# Mutating a helical minibinder against an endolysin

The starting design was a 68-residue minibinder modelled with three helices lying against strands and loops of its target, an endolysin.

Target sequence: MKSAFEKRALKKDVKPGAIMYEVFCVNGKKAEMGSKMIVTGFPRMHRGIGLFAKCITLYKDWDCHAEFSLDDRSMNGRNGYKFHAFFLTKEDAQAYIDEVNEDRLPPDMKERKEEQMKRKYPV

Starting binder: GDPKEESKRLIKDLPPKDAKEFDKKRKATLNKFLRVIDSGKNVAAGVIEYIAEKSKLLKKYRKKAYGQ

Here is the predicted structure of the unmutated complex.
Amino acid sequence: MKSAFEKRALKKDVKPGAIMYEVFCVNGKKAEMGSKMIVTGFPRMHRGIGLFAKCITLYKDWDCHAEFSLDDRSMNGRNGYKFHAFFLTKEDAQAYIDEVNEDRLPPDMKERKEEQMKRKYPV
Amino acid sequence: GDPKEESKRLIKDLPPKDAKEFDKKRKATLNKFLRVIDSGKNVAAGVIEYIAEKSKLLKKYRKKAYGQ
Repeated sequence: MKSAFEKRALKKDVKPGAIMYEVFCVNGKKAEMGSKMIVTGFPRMHRGIGLFAKCITLYKDWDCHAEFSLDDRSMNGRNGYKFHAFFLTKEDAQAYIDEVNEDRLPPDMKERKEEQMKRKYPV
Repeated sequence: GDPKEESKRLIKDLPPKDAKEFDKKRKATLNKFLRVIDSGKNVAAGVIEYIAEKSKLLKKYRKKAYGQ
């Protein structure tokens, strides 16, 4: 079976009103559920080569207006150094969290995790 | 800028009665938006309406706080 990472939200899913569930995961280590995000704009190029979109995140009874990088969430191709992702359902986000935390990532992602560990420690 | 930071600044700068009124209306507007999002119906329109309604609310209380 393919990794839960392959069920992540992609560029085509980024449109006003879309609901996404953020997974924080640095260097393929310990993943955790982030905020529920509500997309408020279409992807647009920002300062050269990066795709960004506007969103609203919630904290208690406050709405925070922010932007997110599609590239940092592997939504416009597969970025070799990023394990952050958004998902369209809470269930898919949790499945990915479980894969990371239970060390069940597929070989190509485990290779990516090891490569990022080398970068962090030598530099 | 950030509507959250402007809202906090307004609560601080408004007369106490107006600040309480603003905060109550701010939360009501947010809760209405969240109900639209949770319904799954017309969510794109709901986003547009929320942004417009929040902007209108901020404009009203900005005028009360600063005369603009």

Binder helix 1 gathered around target Trp62. Helix 2 brought Arg26, Lys27 and Leu30 to the target loop at Asp61, then laid Phe33, Leu34 and Ile37 across a hydrophobic patch including target Ile38, Ile56 and Leu58. Helix 3 touched target Gly17 and Thr40, while its Tyr50 and Lys54 met target Asp63.

All structures and binding effects here were computed, and none was tested experimentally. Each variant carried binder mutations made on the working design, meaning the best one so far, and was compared with it.

## 1. p.Lys4Glu

The p.Lys4Glu variant was predicted to leave the binder about as able to bind the target. Binder Lys4 had rested against target Trp62 and Cys64, and glutamate kept only the tryptophan contact. Both side chains have methylene groups that can lie against a ring, which may have mattered more than charge. Lys4 was kept.

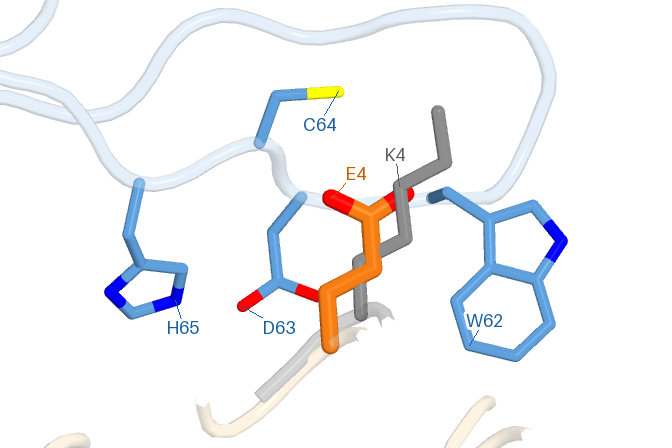
Binder p.Lys4Glu near target Trp62 and Cys64, with the old side chain gray, the new one orange and target residues blue. These views use one predicted model apiece and draw its polar contacts as dashes; only those that persist from model to model count as bonds in the text.

## 2. p.Leu30Lys/p.Leu34Met

Incorporating p.Leu30Lys/p.Leu34Met was expected to reduce affinity. Binder Leu30 had nestled against target Asp61, Trp62 and Asp63, and binder Leu34 against target Leu58. The variant could not be placed reliably. Burying a lysine at position 30 may have cost more than the nearby acids repaid, but neither mutation was tried alone. Both were dropped.

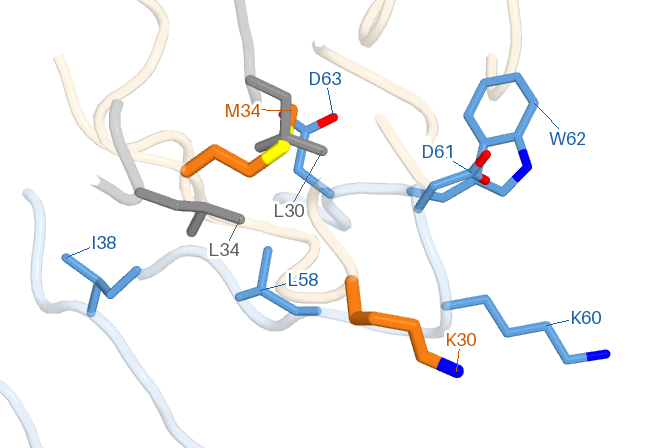
Binder p.Leu30Lys/p.Leu34Met laid onto the earlier pose, near target Leu58, Asp61, Trp62 and Asp63.

## 3. p.Asp38Ala

With p.Asp38Ala in the binder, predicted binding stayed roughly put. Alanine gave up the salt bridge from helix 2 to target Lys36 and found no lasting partner, while binder Lys54 gained a hydrogen bond to target His65. The bridge may have been worth little, as is common for ion pairs near water, or the new bond may have offset it. Asp38 remained.

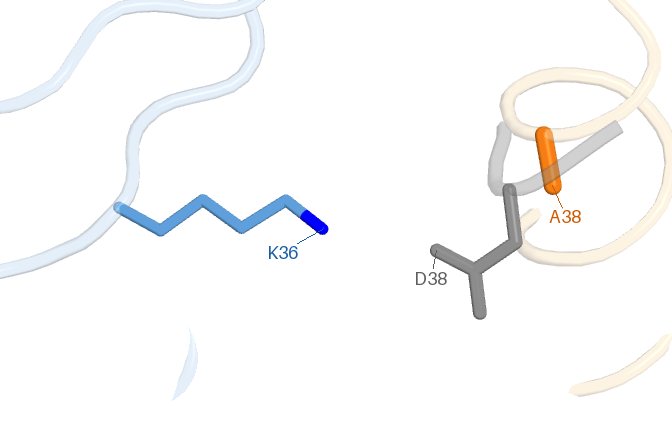
Binder p.Asp38Ala beside target Lys36.

## 4. p.Arg26Glu

The modelled consequence of p.Arg26Glu was weakened binding. Binder Arg26 had hydrogen-bonded to the backbone of target Asp61 and leaned on target Trp62. No dependable arrangement emerged for the variant. Glutamate cannot donate that bond and would bring negative charge toward an acidic stretch, either of which could explain the loss. Arginine stayed.

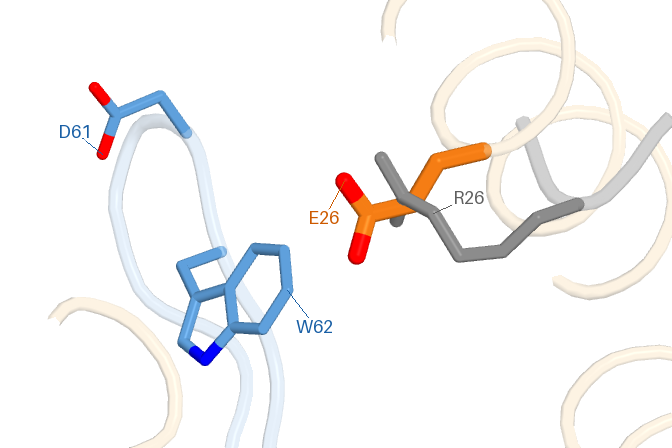
Binder p.Arg26Glu with target Asp61 and Trp62.

## 5. p.Phe33Ile/p.Val47Tyr

The p.Phe33Ile/p.Val47Tyr variant was predicted to bind about as well as the working design. Binder Phe33 had covered target Ile38 and Ile56, whereas isoleucine only grazed Ile38 and Leu58. On helix 3, Tyr47 kept valine's contact with target Thr40 and also reached Ile38 and Ile56. Elsewhere, binder Lys27 lost its salt bridge to target Asp61.

One ring may have filled in for the other on the hydrophobic patch, though the pair could not establish that. Neither mutation was carried forward.

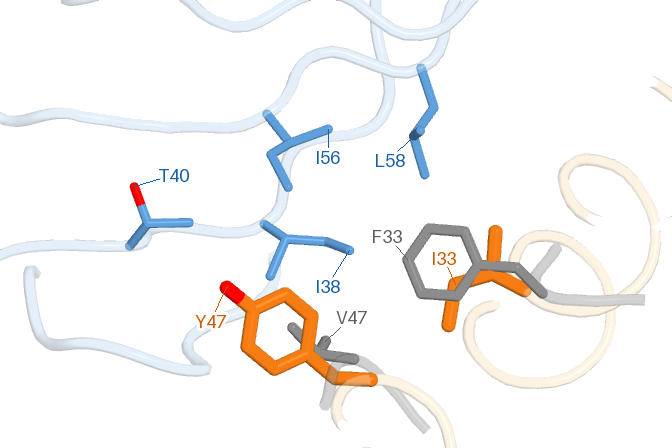
Binder p.Phe33Ile/p.Val47Tyr near target Ile38, Thr40, Ile56 and Leu58, with the old binder laid onto the new pose.

## 6. p.Ile37Phe

Incorporating p.Ile37Phe was not expected to alter affinity appreciably. Binder Ile37 had touched target Ile19 and Ile38, and the larger ring added Tyr21, Lys36 and Leu58. Other contacts shifted, however, with binder Leu30 leaving target Asp63 and binder Val47 trading target Thr40 for Ile38. The gains and losses may have cancelled, and the working design was unchanged.

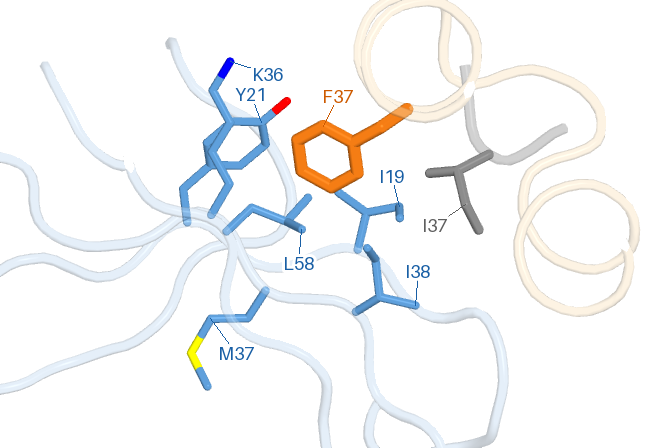
Binder p.Ile37Phe among target Ile19, Tyr21, Lys36, Ile38 and Leu58.

## 7. p.Leu34Lys

When p.Leu34Lys was made, predicted binding went up sharply. Binder Leu34 had sat against target Leu58, and lysine instead hydrogen-bonded to the backbone of target Lys60. Farther away, binder Lys54 gained a hydrogen bond to target His65, and binder Lys4 lost touch with target Cys64.

Lysine probably suited this spot between the hydrophobic strand and the loop because its long, flexible chain could deliver a donor to a backbone carbonyl. Its charge may also have complemented the nearby acidic residues. This variant became the working design.

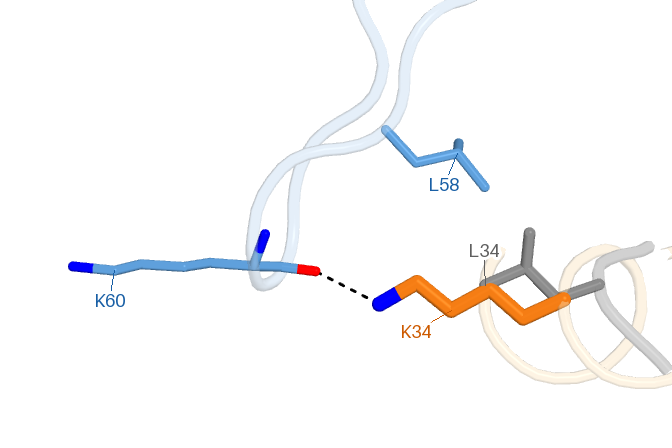
Binder p.Leu34Lys beside target Leu58 and Lys60.

## 8. p.Pro3Phe

The computed consequence of p.Pro3Phe was essentially preserved binding. Binder Pro3, at the start of helix 1, had only brushed target His65 in the working design, and phenylalanine settled against it more fully. Extra contact at this edge of the interface apparently offered little, so proline was retained.

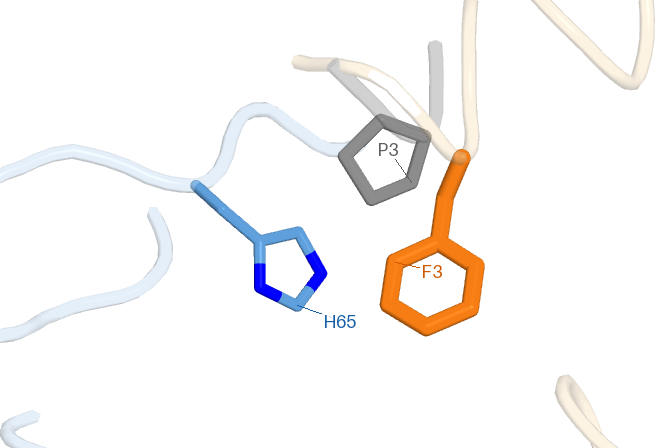
Binder p.Pro3Phe next to target His65.

## 9. p.Arg26Ala

The p.Arg26Ala variant was predicted to leave the binder far less able to bind. Its placement was uncertain, but a methyl group could hardly replace arginine's bond to the target Asp61 backbone or its reach along Trp62. Since alanine introduced no negative charge, the result suggested that losing arginine was costly in itself. The mutation was discarded.

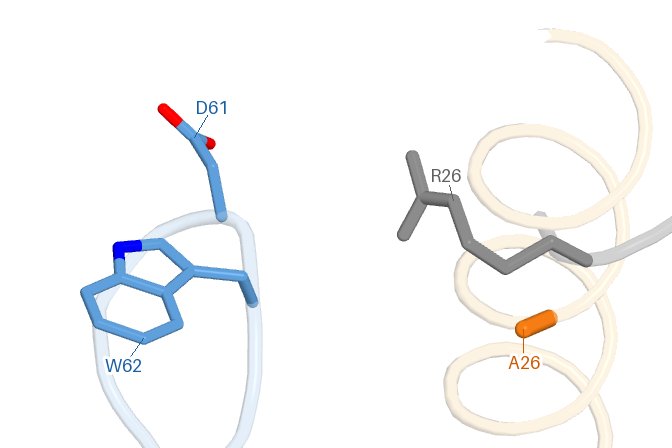
Binder p.Arg26Ala near target Asp61 and Trp62.

## 10. p.Arg26Met/p.Phe33Met

Incorporating p.Arg26Met/p.Phe33Met was expected to reduce affinity greatly. The modelling gave no trustworthy complex. At binder position 26, methionine offered length without arginine's charge or hydrogen-bond donors, and at 33 it replaced the ring lying on target Ile56 and Leu58. Losing arginine could have been enough, judging by the alanine variant, but the share of each mutation was unknown. Neither was kept.

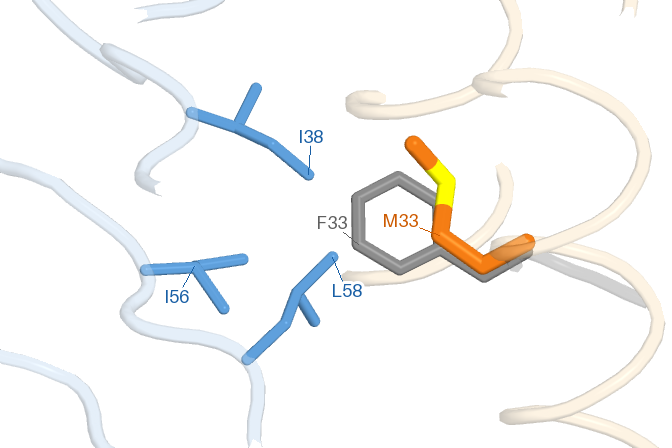
Binder p.Phe33Met with target Ile38, Ile56 and Leu58.

## 11. p.Phe33Leu

With p.Phe33Leu, computed binding went down. Binder Phe33 had spanned target Ile56 and Leu58, while leucine scarcely reached Leu58. Binder Val47 also moved from target Thr40 to Gly17 and Ile38. The patch seemed to need a broad side chain as well as a hydrophobic one, which fit the idea that Tyr47 had earlier compensated for Ile33. Phe33 stayed.

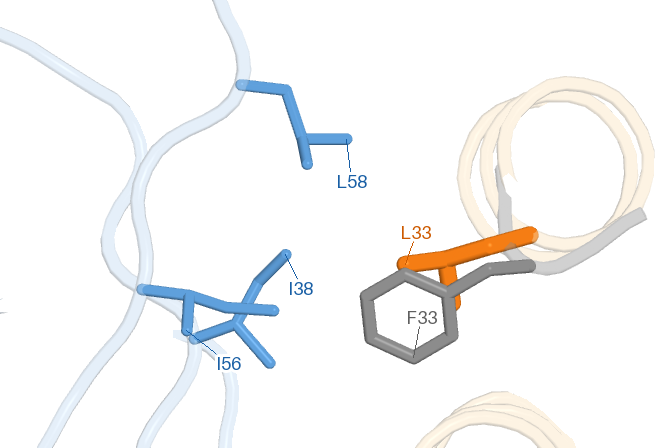
Binder p.Phe33Leu beside target Ile38, Ile56 and Leu58.

## 12. p.Ile37Val/p.Tyr50Phe

The predicted consequence of p.Ile37Val/p.Tyr50Phe was strengthened binding. Binder Val37 still met target Ile38 despite being a carbon smaller. Binder Phe50 still lay on target Ile56 and Asp63, although tyrosine's hydrogen bond to Asp63 was gone.

A hydroxyl must shed water to enter an interface, and this one's bond may not have repaid that cost. Alternatively, valine may simply have fitted more comfortably. Neither mutation was isolated, and both entered the working design alongside Lys34.

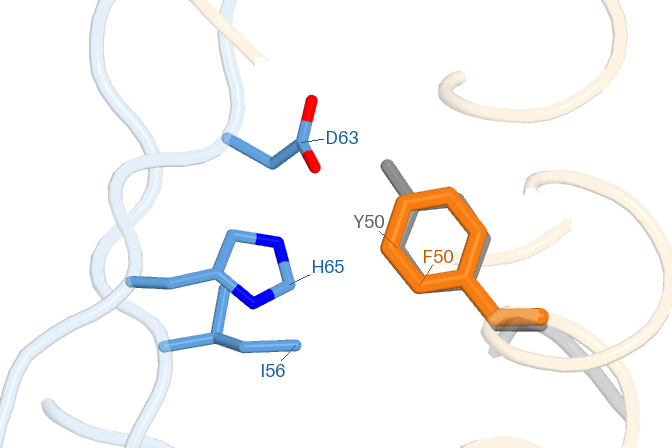
Binder p.Tyr50Phe near target Ile56, Asp63 and His65.

## 13. p.Ser7Val/p.Val37Trp

The p.Ser7Val/p.Val37Trp variant was modelled as much less able to bind. Binder Val7 touched target Trp62, as serine had. Binder Trp37 spread beyond target Ile38 to Lys36, Met37, Ile56, Thr57 and Leu58, adding a backbone hydrogen bond to Lys36. Meanwhile, binder Phe33 lost target Ile56, and binder Asp38 lost its salt bridge.

Tryptophan may have crowded a site that had tolerated phenylalanine, but a penalty from the branched valine in helix 1 could not be excluded. Both were left behind.

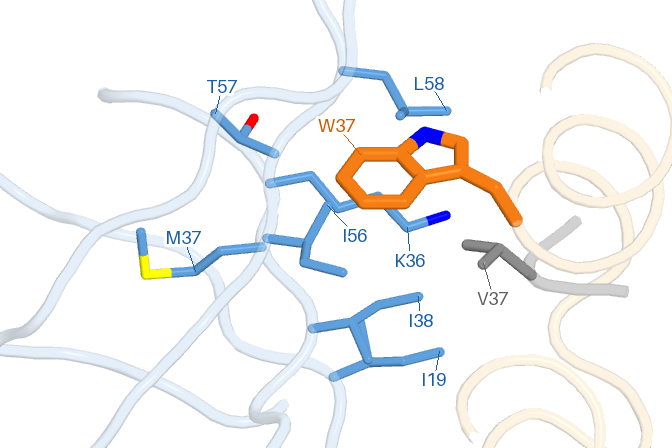
Binder p.Val37Trp among target Lys36, Met37, Ile38, Ile56, Thr57 and Leu58.

## 14. p.Lys4Tyr/p.Val47Met

Incorporating p.Lys4Tyr/p.Val47Met was expected to leave affinity about the same. Binder Tyr4 kept target Trp62 and added Cys64, while binder Met47 extended from target Thr40 to Pro16, Gly17 and Ile38. Binder Phe33 exchanged target Ile56 and Leu58 for Ile38. The larger side chains seemed to redistribute packing without improving it, and neither was adopted.

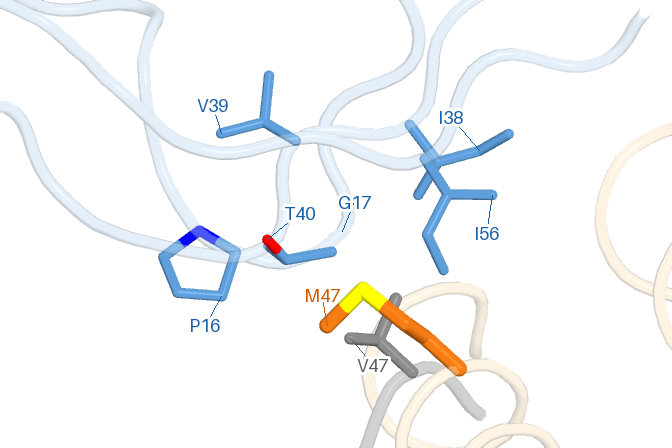
Binder p.Val47Met with target Pro16, Gly17, Ile38 and Thr40.

## 15. p.Ala19Arg

When p.Ala19Arg was made, predicted binding held about steady. Neither residue at this helix 2 position made a persistent target contact, although binder Val43 picked up target Ile19 elsewhere. The site was probably too far from the target for the added charge to matter. Ala19 remained.

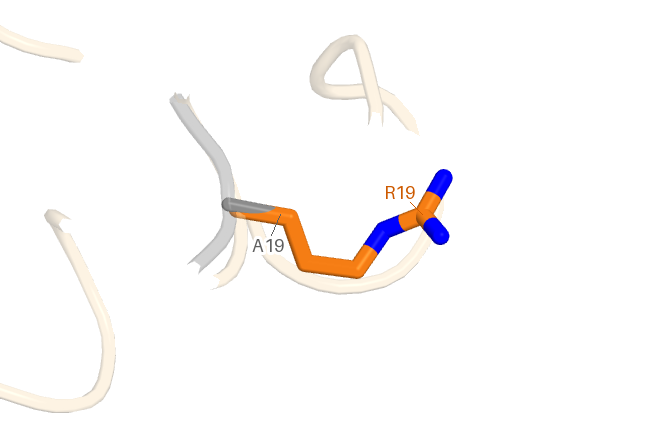
Binder p.Ala19Arg, with no target residue close enough to draw.

## 16. p.Lys54Gln

The modelled consequence of p.Lys54Gln was stronger binding. On helix 3, binder Lys54 had formed a salt bridge with target Asp63, and glutamine replaced it with a hydrogen bond. A neutral amide is cheaper to withdraw from water than a charged amine, which may have made it the better partner here. The mutation joined the working design.

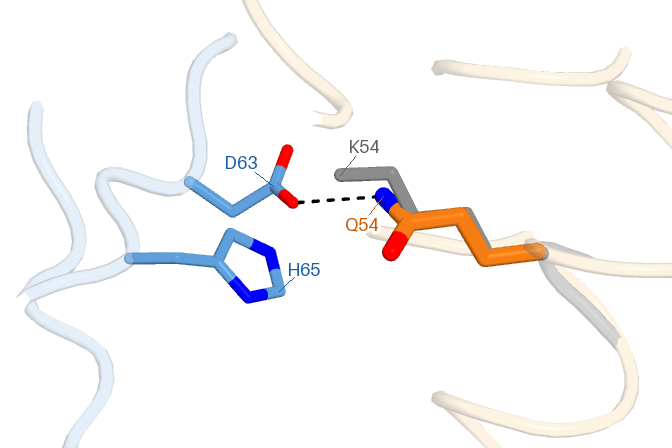
Binder p.Lys54Gln beside target Asp63 and His65.

## 17. p.Lys34Glu

The p.Lys34Glu variant was predicted to leave the binder far less able to bind. Binder Lys34 had both lain along target Leu58 and bonded to the Lys60 backbone, whereas glutamate merely skimmed those residues. Its shorter reach, lack of a donor and possible repulsion from target Asp61 could all have contributed. Lys34 was retained.

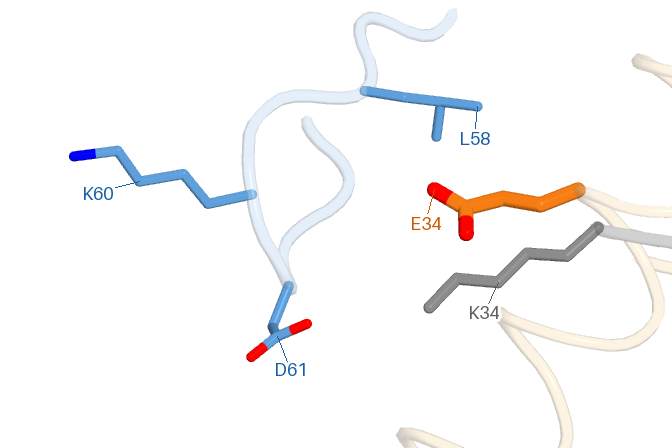
Binder p.Lys34Glu near target Leu58, Lys60 and Asp61.

## 18. p.Arg26Tyr/p.Phe50Glu

Incorporating p.Arg26Tyr/p.Phe50Glu was expected to cut affinity severely. The new contacts were unknown because the variant had no reliable placement. Tyrosine was unlikely to reproduce binder Arg26's hold on the target Asp61 backbone, and Glu50 put an acid where a ring had met target Ile56 and Asp63. Either could have hurt, and both were dropped.

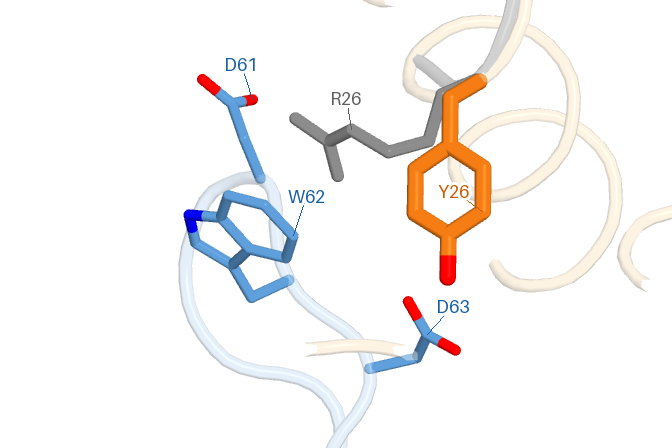
Binder p.Arg26Tyr near target Asp61, Trp62 and Asp63, with the variant laid onto the earlier pose.

## 19. p.Pro3Phe/p.Ala19Gln

With p.Pro3Phe/p.Ala19Gln, computed binding went down. Binder Phe3 met target Asp63 where proline had met His65, and position 19 still had no stable target contact. Earlier, p.Pro3Phe and a different mutation at 19 had each made little difference, though on other working designs. The contacts did not clearly explain this loss, and the pair was not kept.

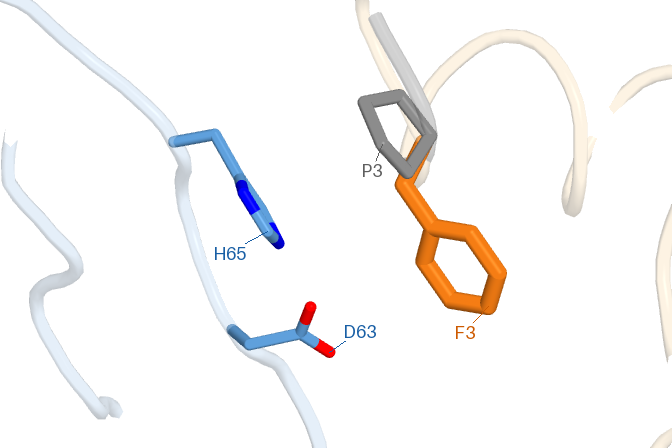
Binder p.Pro3Phe with target Asp63 and His65.

## The best design and what the target wants

The best design overall carried p.Leu34Lys/p.Ile37Val/p.Tyr50Phe/p.Lys54Gln. It was predicted to bind far better than the start, and its interface was modelled with confidence.

Final binder: GDPKEESKRLIKDLPPKDAKEFDKKRKATLNKFKRVVDSGKNVAAGVIEFIAEQSKLLKKYRKKAYGQ

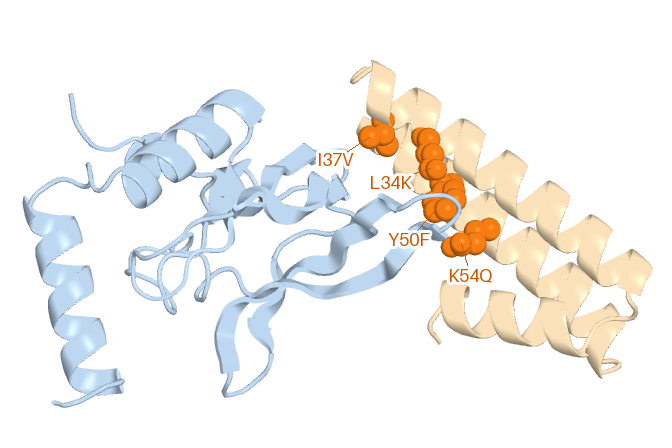
The whole final complex, with the target pale blue, the binder pale orange and side chains that differ from the start as orange spheres.

The predictions favored long, positively charged donors facing the target's loop backbone: binder Arg26 for target Asp61, and binder Lys34 for target Lys60. Between them, binder Lys27 paired with target Asp61, while binder Leu30 joined helix 1 around target Trp62.

Over target Ile38, Ile56 and Leu58, they favored an aromatic ring at binder position 33, along with a compact Val37 and a nonpolar Phe50, those last two supported only as a pair. At binder position 54, a neutral amide was preferred to lysine as the partner for target Asp63. Binder positions 4, 38 and 47 appeared more forgiving.

The models argued against replacing binder Arg26, putting an acid at 34 or shrinking Phe33 on its own. Charges at 30 or 50 and tryptophan at 37 also looked risky, although each was seen only alongside another mutation. Larger side chains repeatedly touched more of the target without improving predicted binding.